# Nanobody variants against alkaline shock protein 23

Target, alkaline shock protein 23 from Staphylococcaceae: MAKSIEHFNPNLGNVEIVPEVISVIASIAVSEVKGVEGVFPDFKNSTLDRLGRKNLTKGIKILTEDNEIIIHVYCALNHTVKVSETALKVQKSIHSALNTMLALTPKQINIHITHIEMAKK

Starting nanobody: QWQLVESGGGLVQAGGSLRLSCTASGFTVSTAVMGWYRQTAGNEREWVAFILKDGFTLYADSVKGRFTISRDNAKNTVYLQMNSLKPEDTAVYYCAAFWVKSPTSSWGQGTPVTVSS

Folding the sequences together gives this model.
């Protein structure tokens, strides 16, 4: 069960975190999960991608309505990992990062598997 | 073993500037997402700024354009340059390090900043 909205501090008011910040943090969290491949920017070349940081959110869509955050992640998975188990790990990674770093609890984190990538030897 | 030590806080008049420092020991600042937070009495900590491992920076809207986070890897230190200070910026400022993979965080003990009108 996702963390409830009462983790937001009402005494701070409604601090509006721009979607760019949320999507950057979410993309870092996705990249830490083993077995995720796909449309995300390649973090192994992060120095070369510095000017293209906005492209790090390619494949992540943030929807904000009524103080609620819904995250859509579009990614491919390596054929060696279990789909449902890996998708859960992605959800937990994003949830933990946003909660720890921004004190945000998304209402939903929807994982869309675009394809399964076959490993090349 | 891992430690973050903040310094540079103090009393400053509105419109003034202050530079906070956060020196890490036990780990290299470039291996973590480094951040600044602030807290007023009776409230939870508010995020202020991040500097990512590759040097990309992010700011809260309330400080954008006035505050600058930076990193000096040779000194293993992260800075928060605070310009055009307002009384609303009065808070205890905390430095933090985050490793998203494990996940883990490390926090400093804070440095107080008071902005008088």
């Amino acid at each position: 069960m996702a963390k409830s909205i009462e983790h937001f501090n009402p005494n701070l008011g409604n601090v509006e975190i721009v979607p760019e910040v949320i999507s950057v943090i979410a993309s870092i969290a996705v990249s830490e999960v083993k077995g995720v491949e796909g449309v995300f920017p390649d973090f192994k070349n992060s120095t070369l991608d510095r000017l293209g940081r906005k492209n790090l959110t390619k494949g992540i869509k943030i929807l904000t309505e009524d103080n609620e955050i819904i995250i859509h992640v579009y990614c491919a998975l390596n054929h060696t990992v279990k789909v449902s188990e890996t998708a859960l790990k992605v959800q937990k990674s994003i949830h933990s990062a946003l909660n720890t770093m921004l004190a945000l609890t998304p209402k939903q984190i929807n994982i869309h598997i675009t394809h399964i990538e076959m490993a090349k030897k | 073993q891992w430690q973050l030590v903040e310094s540079g806080g103090g009393l400053v008049q509105a419109g003034g500037s202050l530079r906070l420092s956060c020196t890490a020991s036990g780990f290299t600042v470039s291996t973590a997402v480094m951040g600044w937070y602030r807290q007023t009495a009776g409230n939870e900590r508010e995020w202020v700024a991040f500097i990512l491992k590759d040097g990309f920076t992010l700011y809260a809207d309330s400080v954008k354009g006035r505050f600058t986070i930076s990193r000096d890897n040779a000194k293993n230190t992260v800075y928060l340059q605070m310009n055009s200070l307002k009384p609303e910026d009065t808070a205890v400022y905390y430095c933090a390090a985050f490793w998203v993979k494990s996940p883990t965080s490390s926090w400093g003990q804070g440095t107080p900043v008071t902005v008088s009108s």

The site was largely helical, with a hydrophobic patch formed by target V21, V24, I25, I28, A29, M101 and L102 and charged E32 and R53 nearby. The binder covered it with all three CDRs and framework residues including Y37 and W47. Numbering is sequential along each chain and follows no antibody scheme.

All structures and binding effects were computed, and none was measured. Each round modified the parent, the best design up to that point.

## Round 1: D54R and L58I

In CDR2, D54 formed a salt bridge with target R53, and L58 lay against target V21 and V24. Computed binding went down sharply, and the variant could not be placed reliably. Setting arginine opposite arginine probably turned attraction into repulsion, though L58I may have contributed.

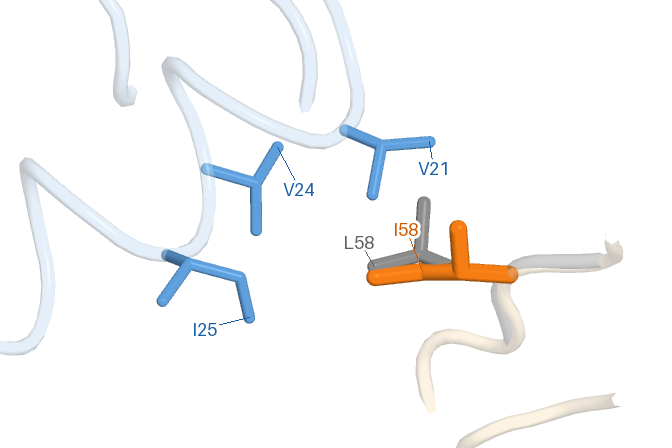
L58I laid onto the parent's pose near target V21, V24 and I25, with the old side chain gray, the new one orange and target residues blue. Here and below, any dashes link polar atoms that lie close in one sampled model; the text counts only contacts that most of the models share.

## Round 2: D54N

This replacement altered only the binder's salt-bridge partner for target R53. Predicted affinity was far lower, with no dependable pose. Asparagine is about the size of aspartate but neutral, which suggests that the charge mattered in this parent.

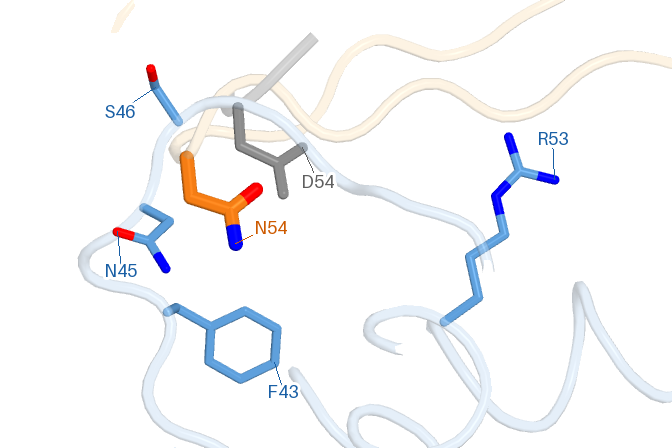
D54N with target F43, N45, S46 and R53.

## Round 3: D54G and F98V

Binder D54 paired with target R53, while F98 in CDR3 rested on target T100 and M101. The replacements were predicted to impair binding severely and left the geometry uncertain. Either the lost charge or the lost aromatic surface could have been responsible.

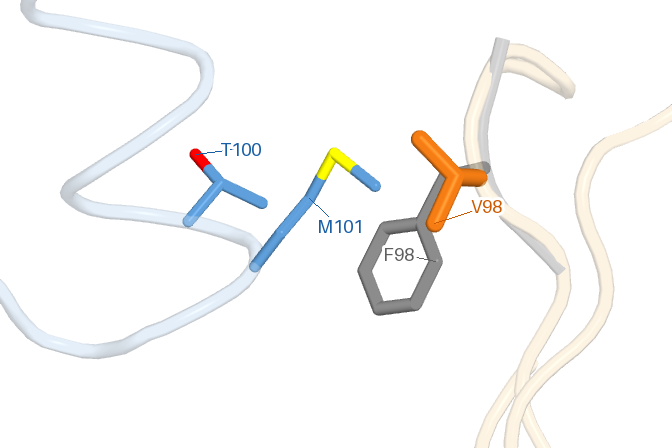
F98V overlaid on the parent's pose beside target T100 and M101.

## Round 4: F56D and F98W

Binder F56 leaned on target R53, and binder F98 on target T100 and M101. Computed binding fell steeply, and no clear pose emerged. Aspartate may have been a poor substitute for a ring lying against arginine, or tryptophan may have been too bulky.

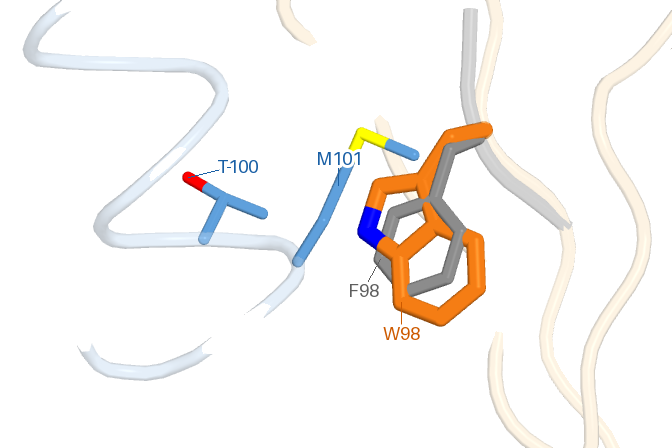
F98W laid onto the parent's pose near target T100 and M101.

## Round 5: D54G and L58I

The replaced residues had bridged to target R53 and touched target V21 and V24, respectively. Predicted affinity was much lower, and the new contacts could not be assigned. Losing the charge was a plausible cause, as in round 2; the effect of isoleucine's different branching was never isolated.

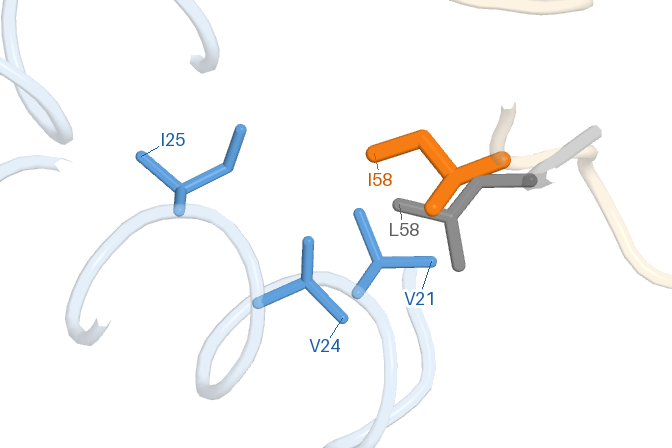
L58I with target V21, V24 and I25.

## Round 6: F50N and L58H

In CDR2, F50 sat against target I25, M101 and L102, and L58 against target V21 and V24. The pair was predicted to impair binding greatly. No trustworthy pose remained, probably because polar side chains covered this hydrophobic patch poorly.

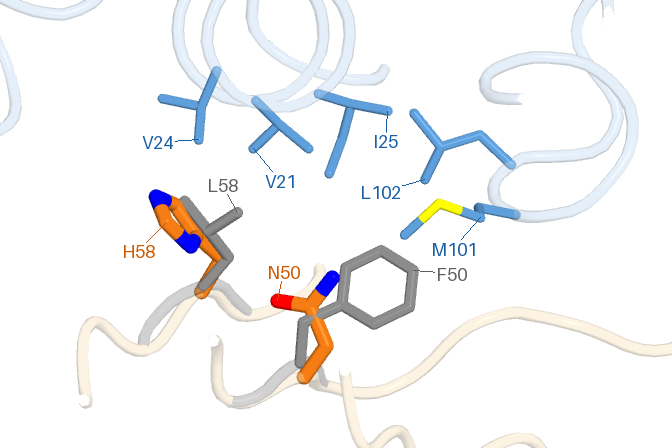
F50N and L58H overlaid on the parent's pose, with target V21, V24, I25, M101 and L102.

## Round 7: D54L and P103L

Binder D54 held target R53, whereas P103 in CDR3 only grazed target S96. Computed binding dropped far below the parent's, with the placement unresolved. Leucine cannot form a salt bridge, and that likely cost obscured any effect of P103L.

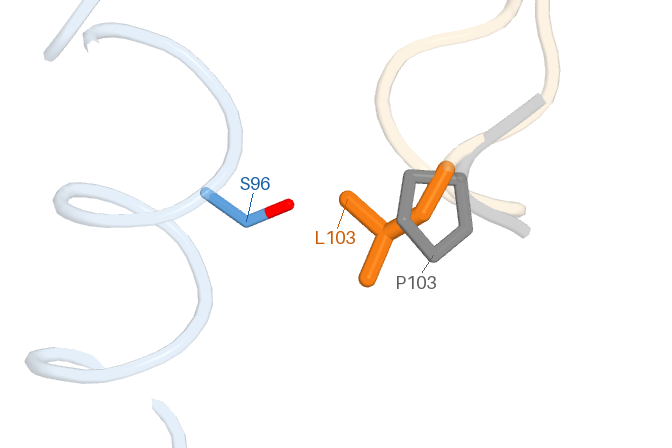
P103L laid onto the parent's pose beside target S96.

## Round 8: V33Y and F56W

V33 in CDR1 touched target M101, and binder F56 touched target R53. The variant had far lower predicted affinity and no reliable pose. Both side chains grew, so crowding at either position was possible.

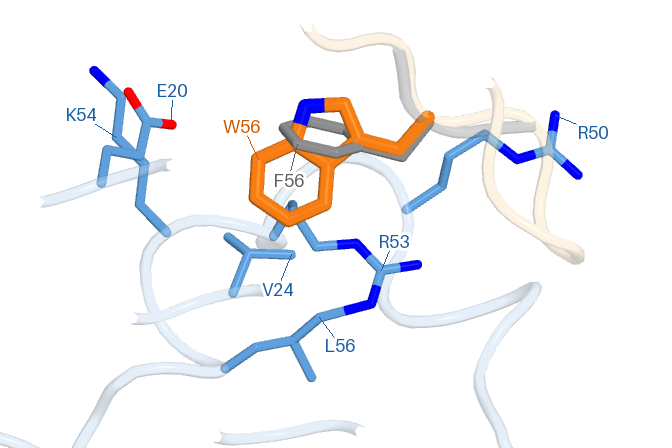
F56W overlaid on the parent's pose among target E20, V24, R50, R53, K54 and L56.

## Round 9: F56R and K101R

Binder F56 lay against target R53, and K101 in CDR3 against target E32. Computed binding went down, and the arrangement was uncertain. Binder R56 may have repelled target R53, or arginine's broader tip may have fitted less well than lysine beside target E32.

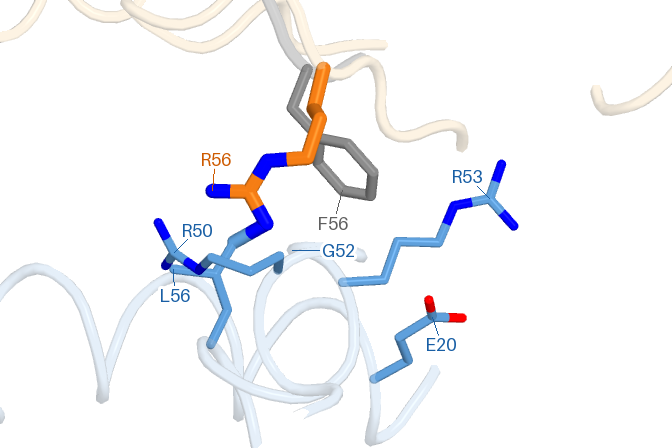
F56R with target E20, R50, G52, R53 and L56.

## Round 10: F56R and V100L

Binder F56 contacted target R53, while V100 in CDR3 contacted target I28 and A29. Together the replacements were predicted to improve binding, and the variant became the parent.

In a shifted pose, binder R56 met target L56, and binder L100 reached target A97 and M101 as well as I28 and A29. Leucine's longer hydrophobic reach may have helped, but neither replacement was tested alone.

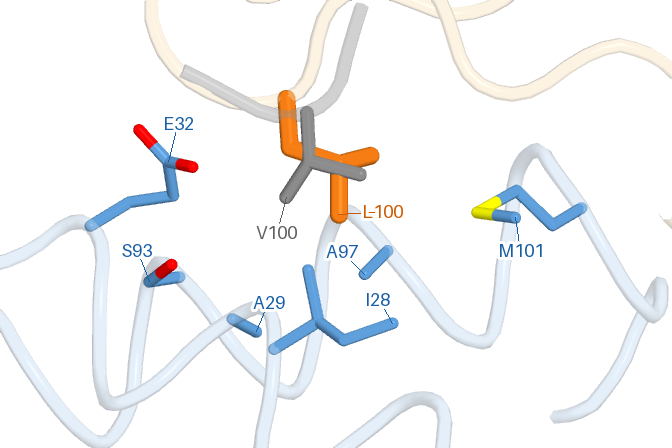
V100L with target I28, A29, E32, S93, A97 and M101.

## Round 11: F98W and K101N

Binder F98 covered target T100 and M101, and binder K101 lay beside target E32. Predicted affinity was far lower than the new parent's, and no pose was convincing. An oversized ring, the loss of a positive charge near glutamate, or both could explain this.

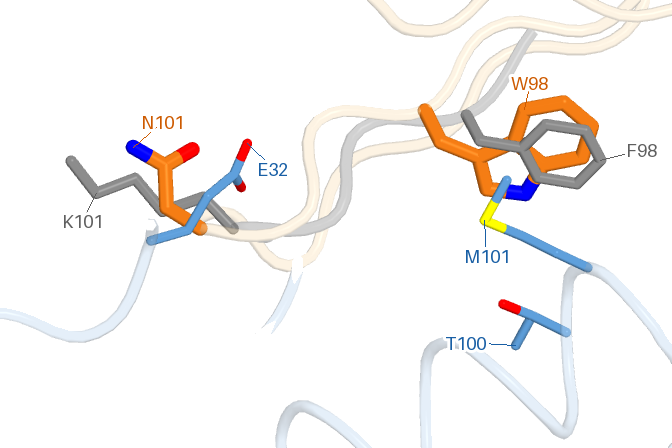
F98W and K101N with target E32, T100 and M101.

## Round 12: L58N and K101N

In this parent, binder L58 touched target V24 and binder K101 touched target E32. The changes were predicted to impair binding.

Binder N58 still met target V24, but N101 found no stable partner. As the pose moved, binder V33 lost target M101, and binder W47 and F50 lost target L102. Binder D61 also approached the like-charged target E20. These costs apparently outweighed new contacts from binder F50 to target V24 and from binder L100 to target E32.

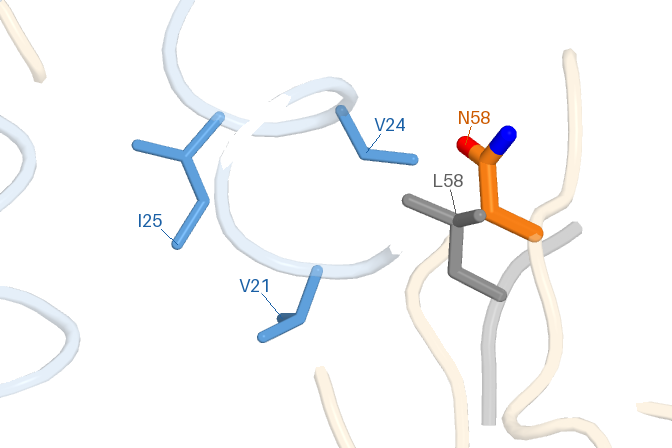
L58N with target V21, V24 and I25.

## Round 13: V33E and F98Y

Both original residues touched target M101, and F98 also met target T100. Computed binding went down heavily, leaving no credible pose. Burying a carboxylate or a hydroxyl beside methionine was probably unfavorable.

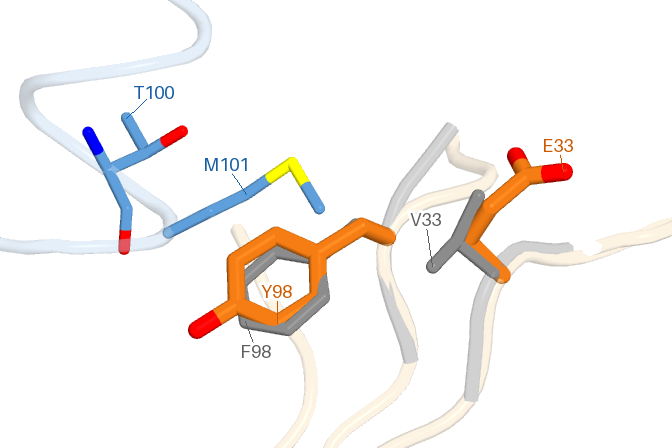
V33E and F98Y laid onto the parent's pose near target T100 and M101.

## Round 14: P103R

Binder P103 made only glancing contact with target S96. With this single replacement, predicted affinity was higher, and it was carried forward.

Binder R103 lay along target K92 and S96, and binder L58 regained target V21. The long side chain probably reached helix surface that proline could not, and removing proline may also have relaxed the loop. No salt bridge appeared for R103.

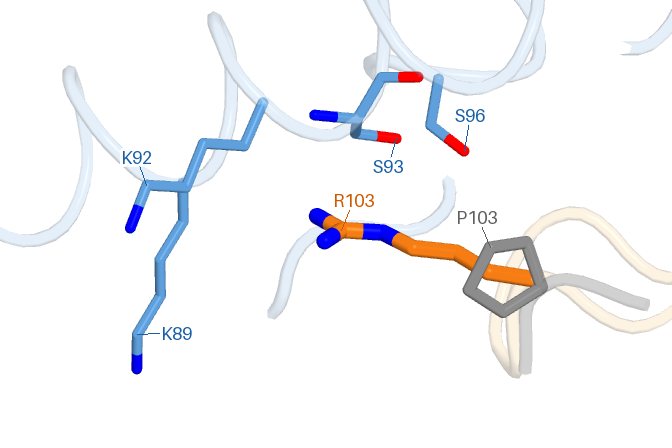
P103R with target K89, K92, S93 and S96.

## Round 15: F50L and F98D

Binder F50 contacted target I25, M101 and L102, while binder F98 contacted target T100 and M101. A large fall in computed binding followed, and the complex could not be modelled with confidence. Removing both rings and adding a charge likely disrupted the nonpolar enclosure of target M101.

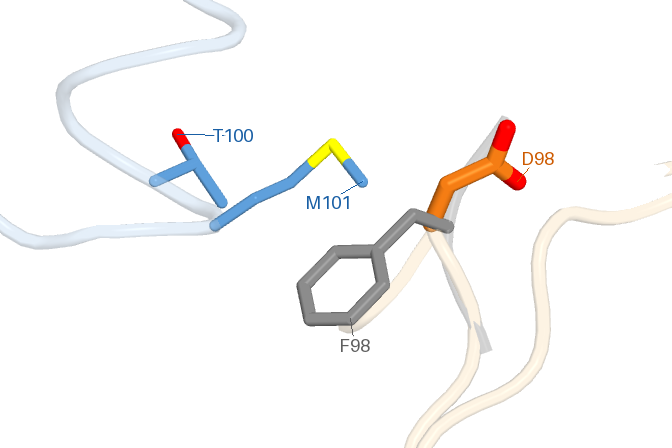
F98D overlaid on the parent's pose beside target T100 and M101.

## Round 16: R56F and L100V

Binder R56 now only brushed target V24, I28 and L56, while binder L100 contacted target I28, A29, A97 and M101. With the starting residues restored at both positions, computed binding went up, and this variant became the parent.

The pose shifted again. Binder F56 skimmed target E20, and binder V100 met target I28, A29 and E32. These contacts did not readily explain the gain. Since the opposite exchange was favored in round 10, the preferred pair appeared to depend on whether binder position 103 held proline or arginine.

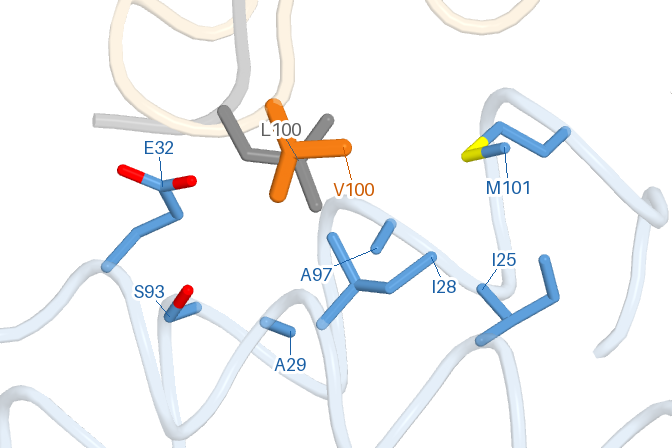
L100V with target I25, I28, A29, E32, S93, A97 and M101.

## Round 17: Y59T and R103L

Y59 in CDR2 lightly touched target V21, and binder R103 rested along target K92 and S96. Predicted affinity was far lower, so the parent was kept.

In an altered pose, binder T59 had no lasting target contact, and binder L103 retained target S96 but lost K92. Leucine's shorter reach may have mattered, as may any support that tyrosine gave to CDR2.

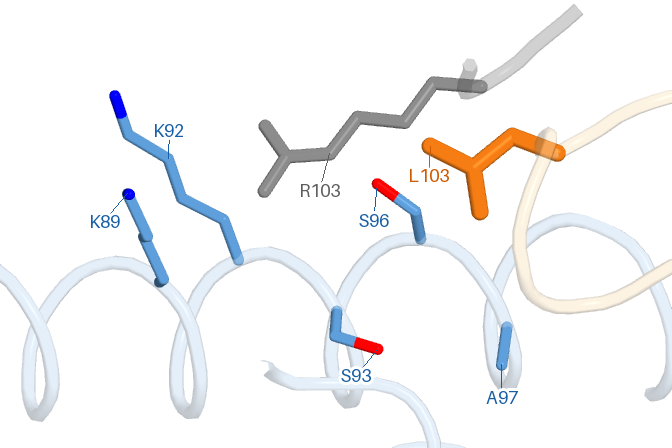
R103L with target K89, K92, S93, S96 and A97.

## The final design and what the target wants

The best design came from round 16: QWQLVESGGGLVQAGGSLRLSCTASGFTVSTAVMGWYRQTAGNEREWVAFILKDGFTLYADSVKGRFTISRDNAKNTVYLQMNSLKPEDTAVYYCAAFWVKSRTSSWGQGTPVTVSS

It differed from the start only by P103R, yet its predicted affinity was far higher, and its interface was modelled with confidence.

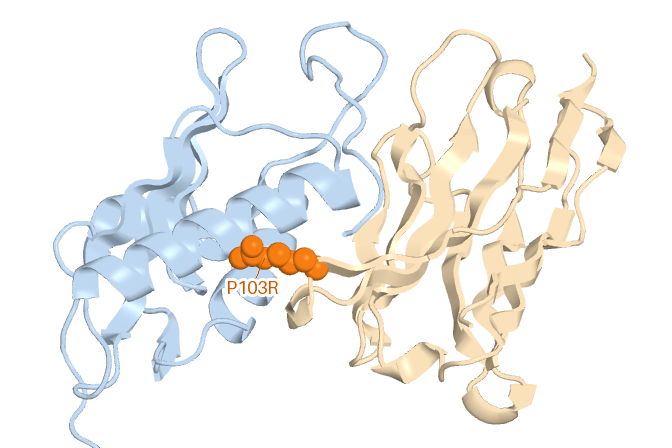
The final complex, with the target pale blue, the binder pale orange and the P103R side chain as orange spheres.

The predictions favored a nonpolar enclosure of target M101, supplied by binder V33, F50 and F98, with binder Y37 hydrogen-bonding to its backbone. Binder W47, L52, L58 and V100 covered the adjoining patch at target V21, V24, I28 and A29. Every variant that altered binder position 33, 50, 58 or 98 fared worse, although always with a second replacement. Polar groups and size changes there are best avoided.

At the rim, the predictions most clearly favored binder R103 against target K92 and S96. Alongside it, binder F56 and V100 were preferred as a pair over R56 and L100. Target E32 was met by binder K101 and by a salt bridge from binder K53, which argues for keeping both lysines.

Aspartate remained the safest choice at binder position 54, since every variant lacking it had much lower predicted affinity. Those variants all came from the starting design, however, and the salt bridge to target R53 was not among the final contacts, so its importance may depend on the pose.